# Changing a nanobody against a pentapeptide repeat protein

Our target is a pentapeptide repeat protein from Actinomycetes, possibly one domain of it: MTARNRLIALRNHATVTAEDFSGQDLTSIRTHTRFDRCTFAGADLRQATLDRCSFKMCDLSGANLRGASLRGVSLAGCDLRGADLRDTDLTGAHLGRVNTGIPPHGLTDVTGAMFDEAVLRDVRAEDVVGWPF

Our starting nanobody, numbered sequentially along its chain, is: QVQLAETGGGLVQPGGARTLSCAASESDFSKYNMGWYRQAPGKPRELVAEIKAGGYILYGDSLKGRFTISRDNAANTVNLQMNNLAPEDTALYYCNALRYTEDGILHYWGQGTQVTVSS

The predicted pose of the binder on its target:
Amino acid sequence: MTARNRLIALRNHATVTAEDFSGQDLTSIRTHTRFDRCTFAGADLRQATLDRCSFKMCDLSGANLRGASLRGVSLAGCDLRGADLRDTDLTGAHLGRVNTGIPPHGLTDVTGAMFDEAVLRDVRAEDVVGWPF
Amino acid sequence: QVQLAETGGGLVQPGGARTLSCAASESDFSKYNMGWYRQAPGKPRELVAEIKAGGYILYGDSLKGRFTISRDNAANTVNLQMNNLAPEDTALYYCNALRYTEDGILHYWGQGTQVTVSS
Repeated sequence: MTARNRLIALRNHATVTAEDFSGQDLTSIRTHTRFDRCTFAGADLRQATLDRCSFKMCDLSGANLRGASLRGVSLAGCDLRGADLRDTDLTGAHLGRVNTGIPPHGLTDVTGAMFDEAVLRDVRAEDVVGWPF
Repeated sequence: QVQLAETGGGLVQPGGARTLSCAASESDFSKYNMGWYRQAPGKPRELVAEIKAGGYILYGDSLKGRFTISRDNAANTVNLQMNNLAPEDTALYYCNALRYTEDGILHYWGQGTQVTVSS
């Protein structure tokens, strides 16, 4: 079963833990899922609808999120280094930290991420590594 | 439980090259994100390069294309080719391994290998 089909089969608000979606074609997917310690490294999430999803301690490095809807998303403690967030709607997104007791993990890192034309209204980005705004 | 052993450090003349190697004691090596970090005296540890389990590669901002990371999953090794070395590259270079699991994020560090570029 493909990674896309696994996600489509989930009930809304399902929790997915430690799953590997790296490099997968997840373009235009619509989901309302809580991801915990999942990897999306290099995954293609263009035009996805991920509103109000929760990503806790996930690896999204190099993920292509261009044009995705991320309204009210939680990206707590996530690796977003080199991610493509151009043309996203991040209205109300929370890019907070997770207190692990051990630095540096638990901080969201957006170093090298691209934000051209992203909507950043009401974004909470305290203690985010590499925050350009 | 992953043990990481760095080799290849030493004294290098400015403009020189060096390859660092990190050997891992792990049968699931291909599932780990592998990386090189460095720390100069009095400075925070910084990313040099990371190669993800899925093949995506990140480089630190200050390297200007001089360093190349690669991995050999059959040999359980990750290598860092460093070219055109300068005194600012003098640091203790650490290998790390990171894997996301249902029990937590597994994160291991080597003891480091010193690279010293003569001034």

Every structure and binding outcome here is computed, not measured.

## Round 1: G104S

We begin with G104S in the binder's CDR3, where the glycine only grazes target R37. This change likely makes the binder looser than the parent sequence, our best design so far.

The variant has no reliable pose. Glycine may allow a bend that serine resists in this loop, but that is a guess. We keep the glycine.

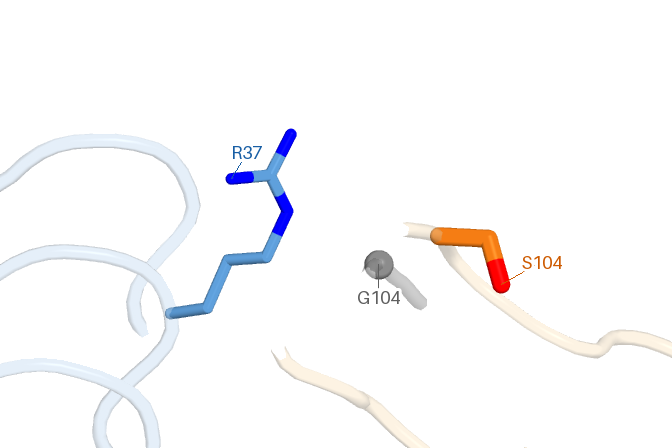
G104S is shown near target R37, with the old side chain gray, the new one orange and target residues blue. Throughout, dashed lines are the polar contacts of just the one model drawn; the text follows the consensus of the predictions, so the two can differ.

## Round 2: Y56R

Binder Y56, in CDR2, rests against target S61 and G62. Following Y56R, the binder is expected to bind less tightly than the parent sequence.

No convincing pose emerges. A flat ring can lie against such small residues, whereas a flexible, charged arginine probably covers them less well. The tyrosine stays.

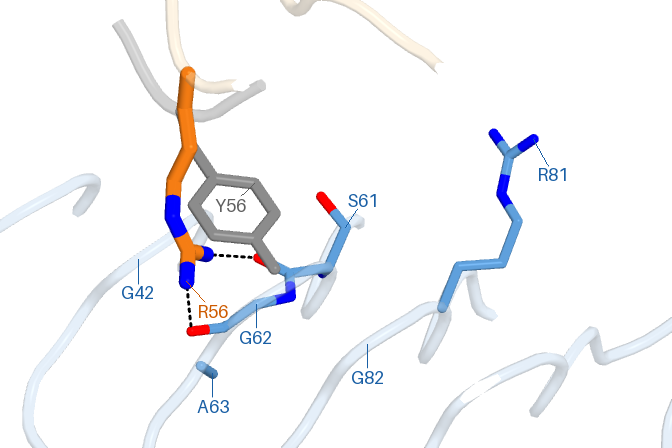
Y56R is shown with target G42, S61, G62, A63, R81 and G82.

## Round 3: I57K+E102A+G104S

Now consider I57K+E102A+G104S. In the binder's CDR2, I57 has no steady target contact. In CDR3, E102 packs against target T17 and makes a backbone hydrogen bond to R37, which G104 grazes. Together, these changes greatly increase predicted affinity.

K57 still makes no steady contact, A102 only brushes target T17, A18 and R37, and S104 brushes R37. The gains appear elsewhere: binder Y100 now packs against target M57 and hydrogen-bonds to H105, while binder I105 reaches target T100. Perhaps the loop settles differently. We cannot credit any one change, and G104S alone was unfavorable. All three enter the parent sequence.

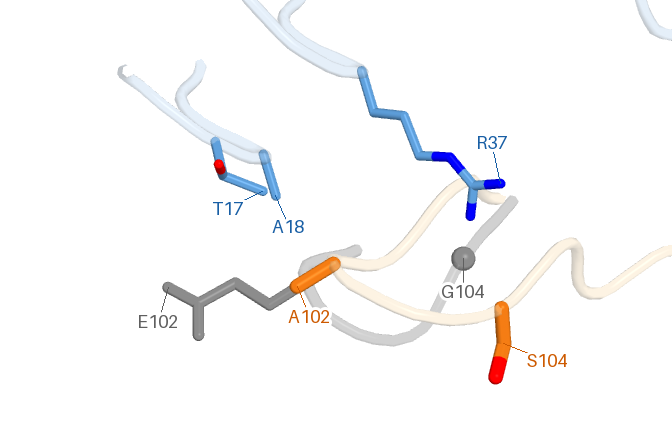
E102A and G104S are shown with target T17, A18 and R37.

## Round 4: L98Q

Binder L98, in CDR3, packs against target H105. After L98Q, the binder is predicted to hold on far more loosely than the parent sequence does.

We get no dependable pose. Glutamine is similar in size but polar, so it may offer the histidine ring a poorer packing surface. We retain leucine.

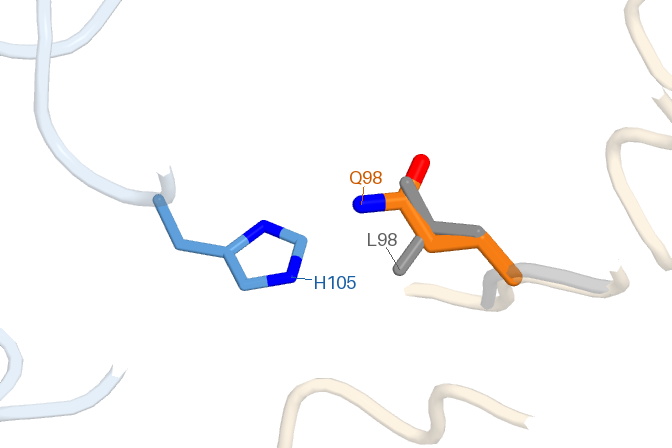
L98Q is shown with target H105, the variant laid onto the earlier design's pose.

## Round 5: L58G

Back in CDR2, binder L58 leans against target R81. Carrying L58G, the binder is modelled to bind far worse than the parent sequence.

Its placement becomes uncertain. Arginine has a hydrocarbon stretch that leucine can cover; glycine removes that cover and may also loosen the backbone. L58 remains.

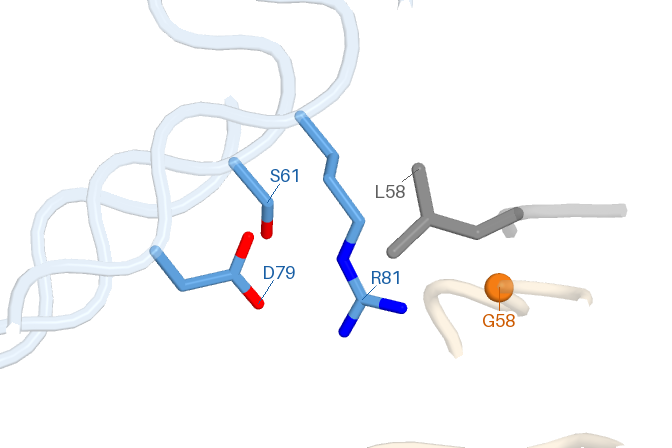
L58G is shown with target S61, D79 and R81.

## Round 6: Y100M+D103L+I105V

Next comes Y100M+D103L+I105V, all in CDR3. Binder Y100 packs against target R37 and M57 and hydrogen-bonds to H105. Binder D103 skims target R37, and binder I105 sits against target T100, I102 and H105. As a result of these changes, a great deal of predicted affinity is lost.

There is no trustworthy pose. We have removed a ring, a hydroxyl and a charge and shortened a packing side chain, and any of these could matter. None is carried forward.

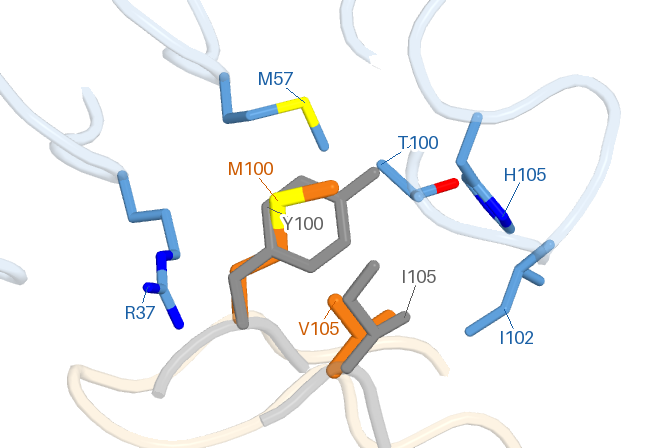
Y100M and I105V are shown with target R37, M57, T100, I102 and H105.

## Round 7: Y100S

Here we change only binder Y100, with its contacts to target R37, M57 and H105. Y100S likely makes the binder much looser than the parent sequence.

Again the pose is unresolved. Serine keeps a hydroxyl, but probably lacks the reach and surface to span those partners. This time the loss belongs to position 100 alone, and we keep tyrosine.

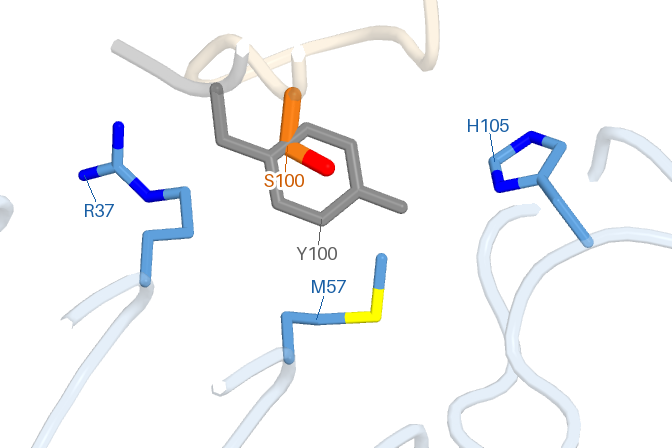
Y100S is shown with target R37, M57 and H105.

## Round 8: H107D

Binder H107, in CDR3, both packs against and hydrogen-bonds to target H105. Following H107D, the binder is expected to bind more tightly than the parent sequence.

The aspartate keeps the hydrogen bond, though the packing drops away. A carboxylate is a strong acceptor and may suit the target histidine better than another histidine does. D107 joins the parent sequence.

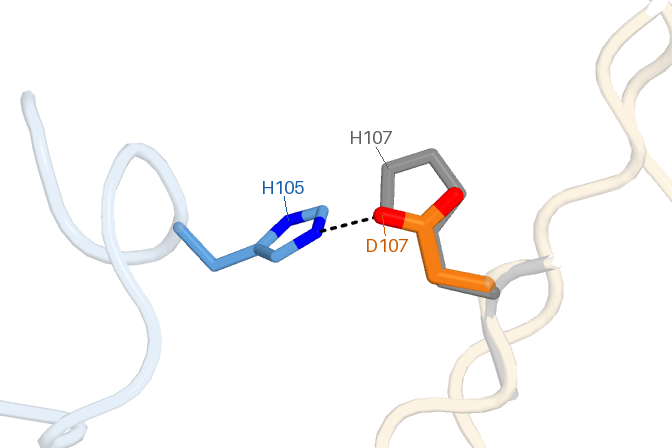
H107D is shown with target H105.

## Round 9: D107S

We stay with binder D107 and its hydrogen bond to target H105. D107S sharply decreases predicted affinity relative to the parent sequence.

No pose can be assigned with confidence. Serine can form hydrogen bonds too, but it is shorter than aspartate or histidine and may not reach this partner. We keep aspartate.

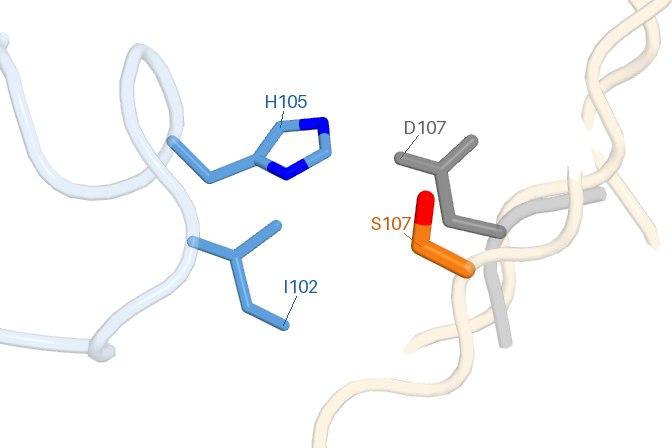
D107S is shown with target I102 and H105.

## Round 10: L98Y

Let's return to binder L98, which lies against target H105. After L98Y, the binder is predicted to hold on more tightly than the parent sequence does.

Tyrosine preserves that contact. In addition, binder Y100 now packs against target H105, and binder I105 against target M57. With leucine tolerated and glutamine disfavored, we can infer that this position benefits from a broad, largely nonpolar surface, which may also support its CDR3 neighbors. Y98 is carried forward.

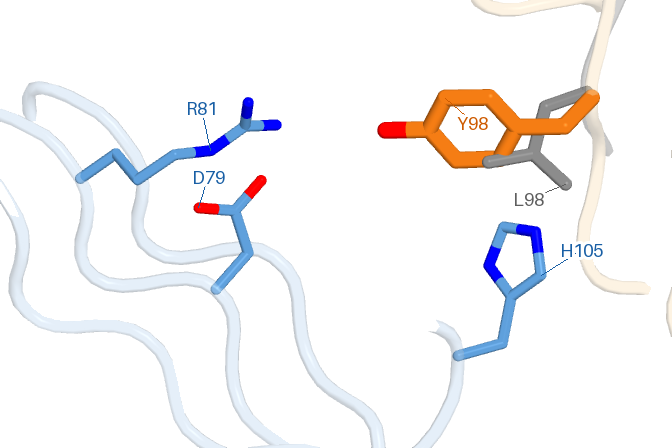
L98Y is shown with target D79, R81 and H105.

## Round 11: K52P+D103N+S104G

Now take K52P+D103N+S104G. Binder K52, in CDR2, packs against target D59 and forms salt bridges with D59 and D79, although the like-charged target R81 is close. In CDR3, binder D103 and S104 barely reach target R37. Carrying these changes, the binder is modelled to bind far worse than the parent sequence.

The variant finds no reliable placement. Proline is the natural suspect, since it cannot form those salt bridges and constrains the backbone, but this round does not isolate it. We discard all three changes.

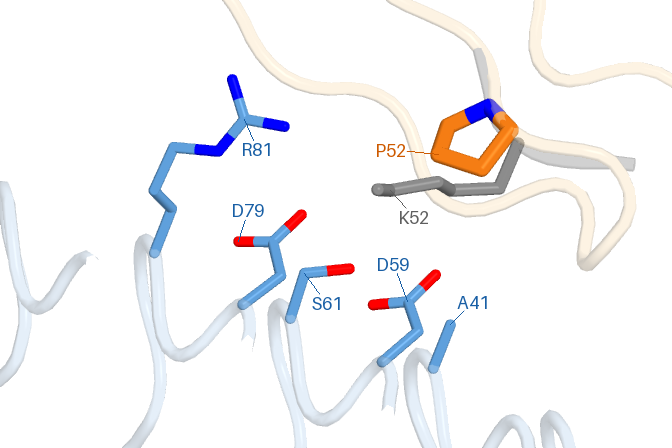
K52P is shown with target A41, D59, S61, D79 and R81, the variant laid onto the earlier design's pose.

## Round 12: I105P

Binder I105, in CDR3, nestles against target M57, T100, I102 and H105. With I105P, predicted affinity is about the same as for the parent sequence.

Proline keeps these contacts except the one to M57. Binder T101 loses its backbone hydrogen bond to target R37, while binder Y56 picks up target A41 and G42, and binder L58 picks up target S61. The nonpolar ring seems an adequate substitute, with gains and losses perhaps cancelling. We stay with isoleucine.

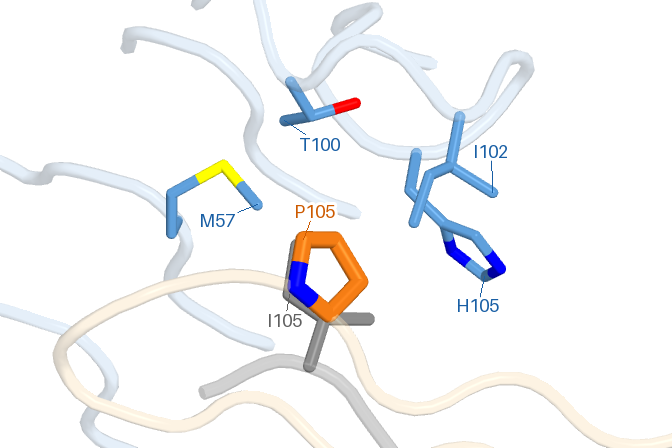
I105P is shown with target M57, T100, I102 and H105.

## Round 13: T101W

Binder T101, in CDR3, makes a backbone hydrogen bond to target R37. T101W likely makes the binder much looser than the parent sequence.

We have no credible pose to inspect. Even a backbone bond depends on how the loop sits, and a bulky indole may displace it. Threonine stays.

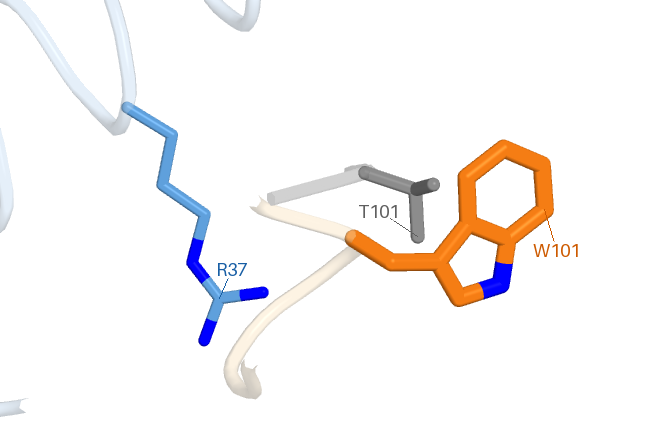
T101W is shown with target R37, the variant laid onto the earlier design's pose.

## Round 14: T101I

We again change binder T101, the backbone partner of target R37. Following T101I, the binder is expected to bind less tightly than the parent sequence.

Isoleucine only grazes target R37 and M57, and the backbone bond is gone. So are the hydrogen bond from binder Y100 to target H105 and the packing of binder I105 on target M57. Binder Y56 gains target A41 and G42, and binder D103 forms a salt bridge with target K56, but these apparently do not compensate. Both larger, hydrophobic replacements fare worse, suggesting that threonine's small size or hydroxyl helps position the loop. We keep T101.

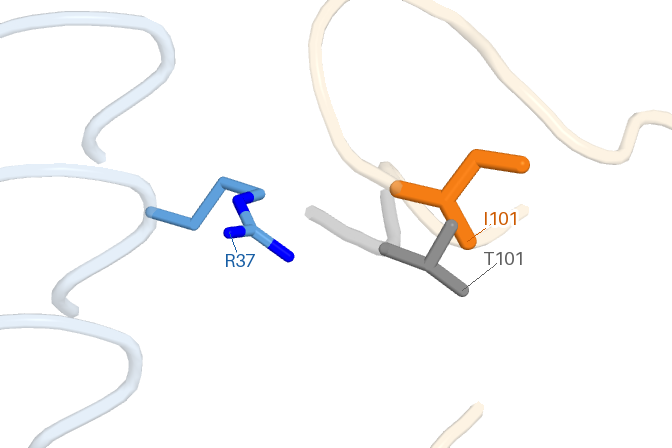
T101I is shown with target R37, the old binder laid onto the new pose.

## Round 15: Y98L+A102E+D107H

Consider Y98L+A102E+D107H, which restores three starting residues in CDR3. Binder Y98 packs against target H105, binder A102 brushes target T17 and R37, and binder D107 now both hydrogen-bonds to and packs against target H105. These changes greatly decrease predicted affinity relative to the parent sequence.

The pose is no longer well defined. The loss agrees with the earlier gains at positions 98 and 107, though we cannot separate out the effect of A102E. The parent sequence stands.

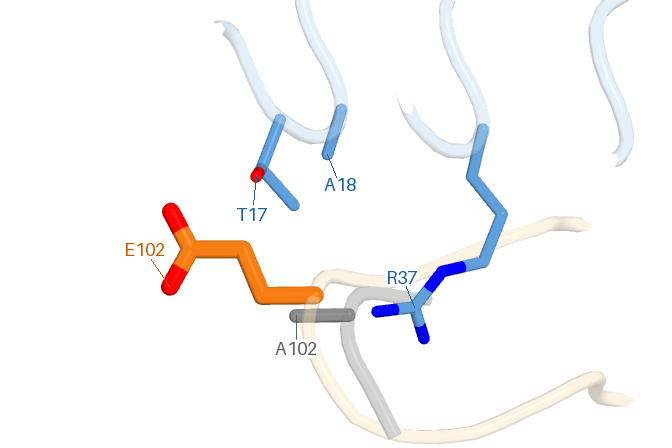
A102E is shown with target T17, A18 and R37.

## What this target wants

Our best design comes from round 10 and carries I57K+L98Y+E102A+G104S+H107D. It has a confidently modelled interface and is predicted to bind far better than the start.

Its sequence is: QVQLAETGGGLVQPGGARTLSCAASESDFSKYNMGWYRQAPGKPRELVAEIKAGGYKLYGDSLKGRFTISRDNAANTVNLQMNNLAPEDTALYYCNAYRYTADSILDYWGQGTQVTVSS

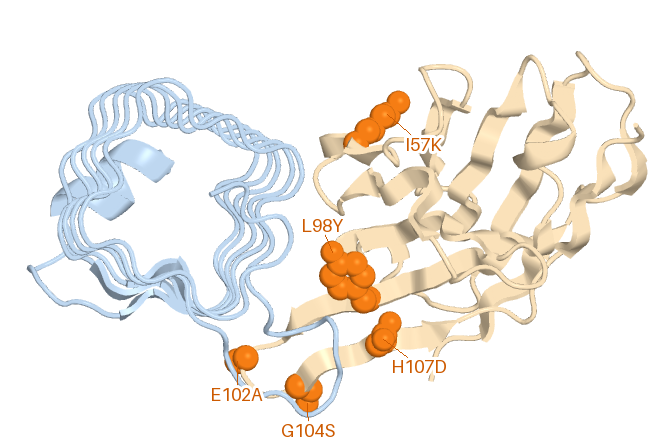
The final complex is shown with the target pale blue, the binder pale orange and side chains that differ from the start as orange spheres.

In CDR3, the predictions favor surrounding target H105, with tyrosine at binder position 98 for packing and aspartate at 107 for hydrogen bonding. They favor a long aromatic side chain with a hydroxyl at binder position 100, spanning target R37, M57 and H105. Binder position 105 takes nonpolar isoleucine or proline, and small, polar T101 preserves the backbone bond to target R37. Binder K57, A102 and S104 are supported only as a set.

In CDR2, the predictions favor a ring at binder position 56 over target S61 and G62, and leucine at 58 against target R81. The modelled salt bridges join binder K52 to target D59 and D79, and binder E50 to target R81, although neither binder residue was changed alone.

On the binder, the predictions argue against arginine at 56, glycine at 58, glutamine at 98, serine at 100 or 107, and larger hydrophobic side chains at 101.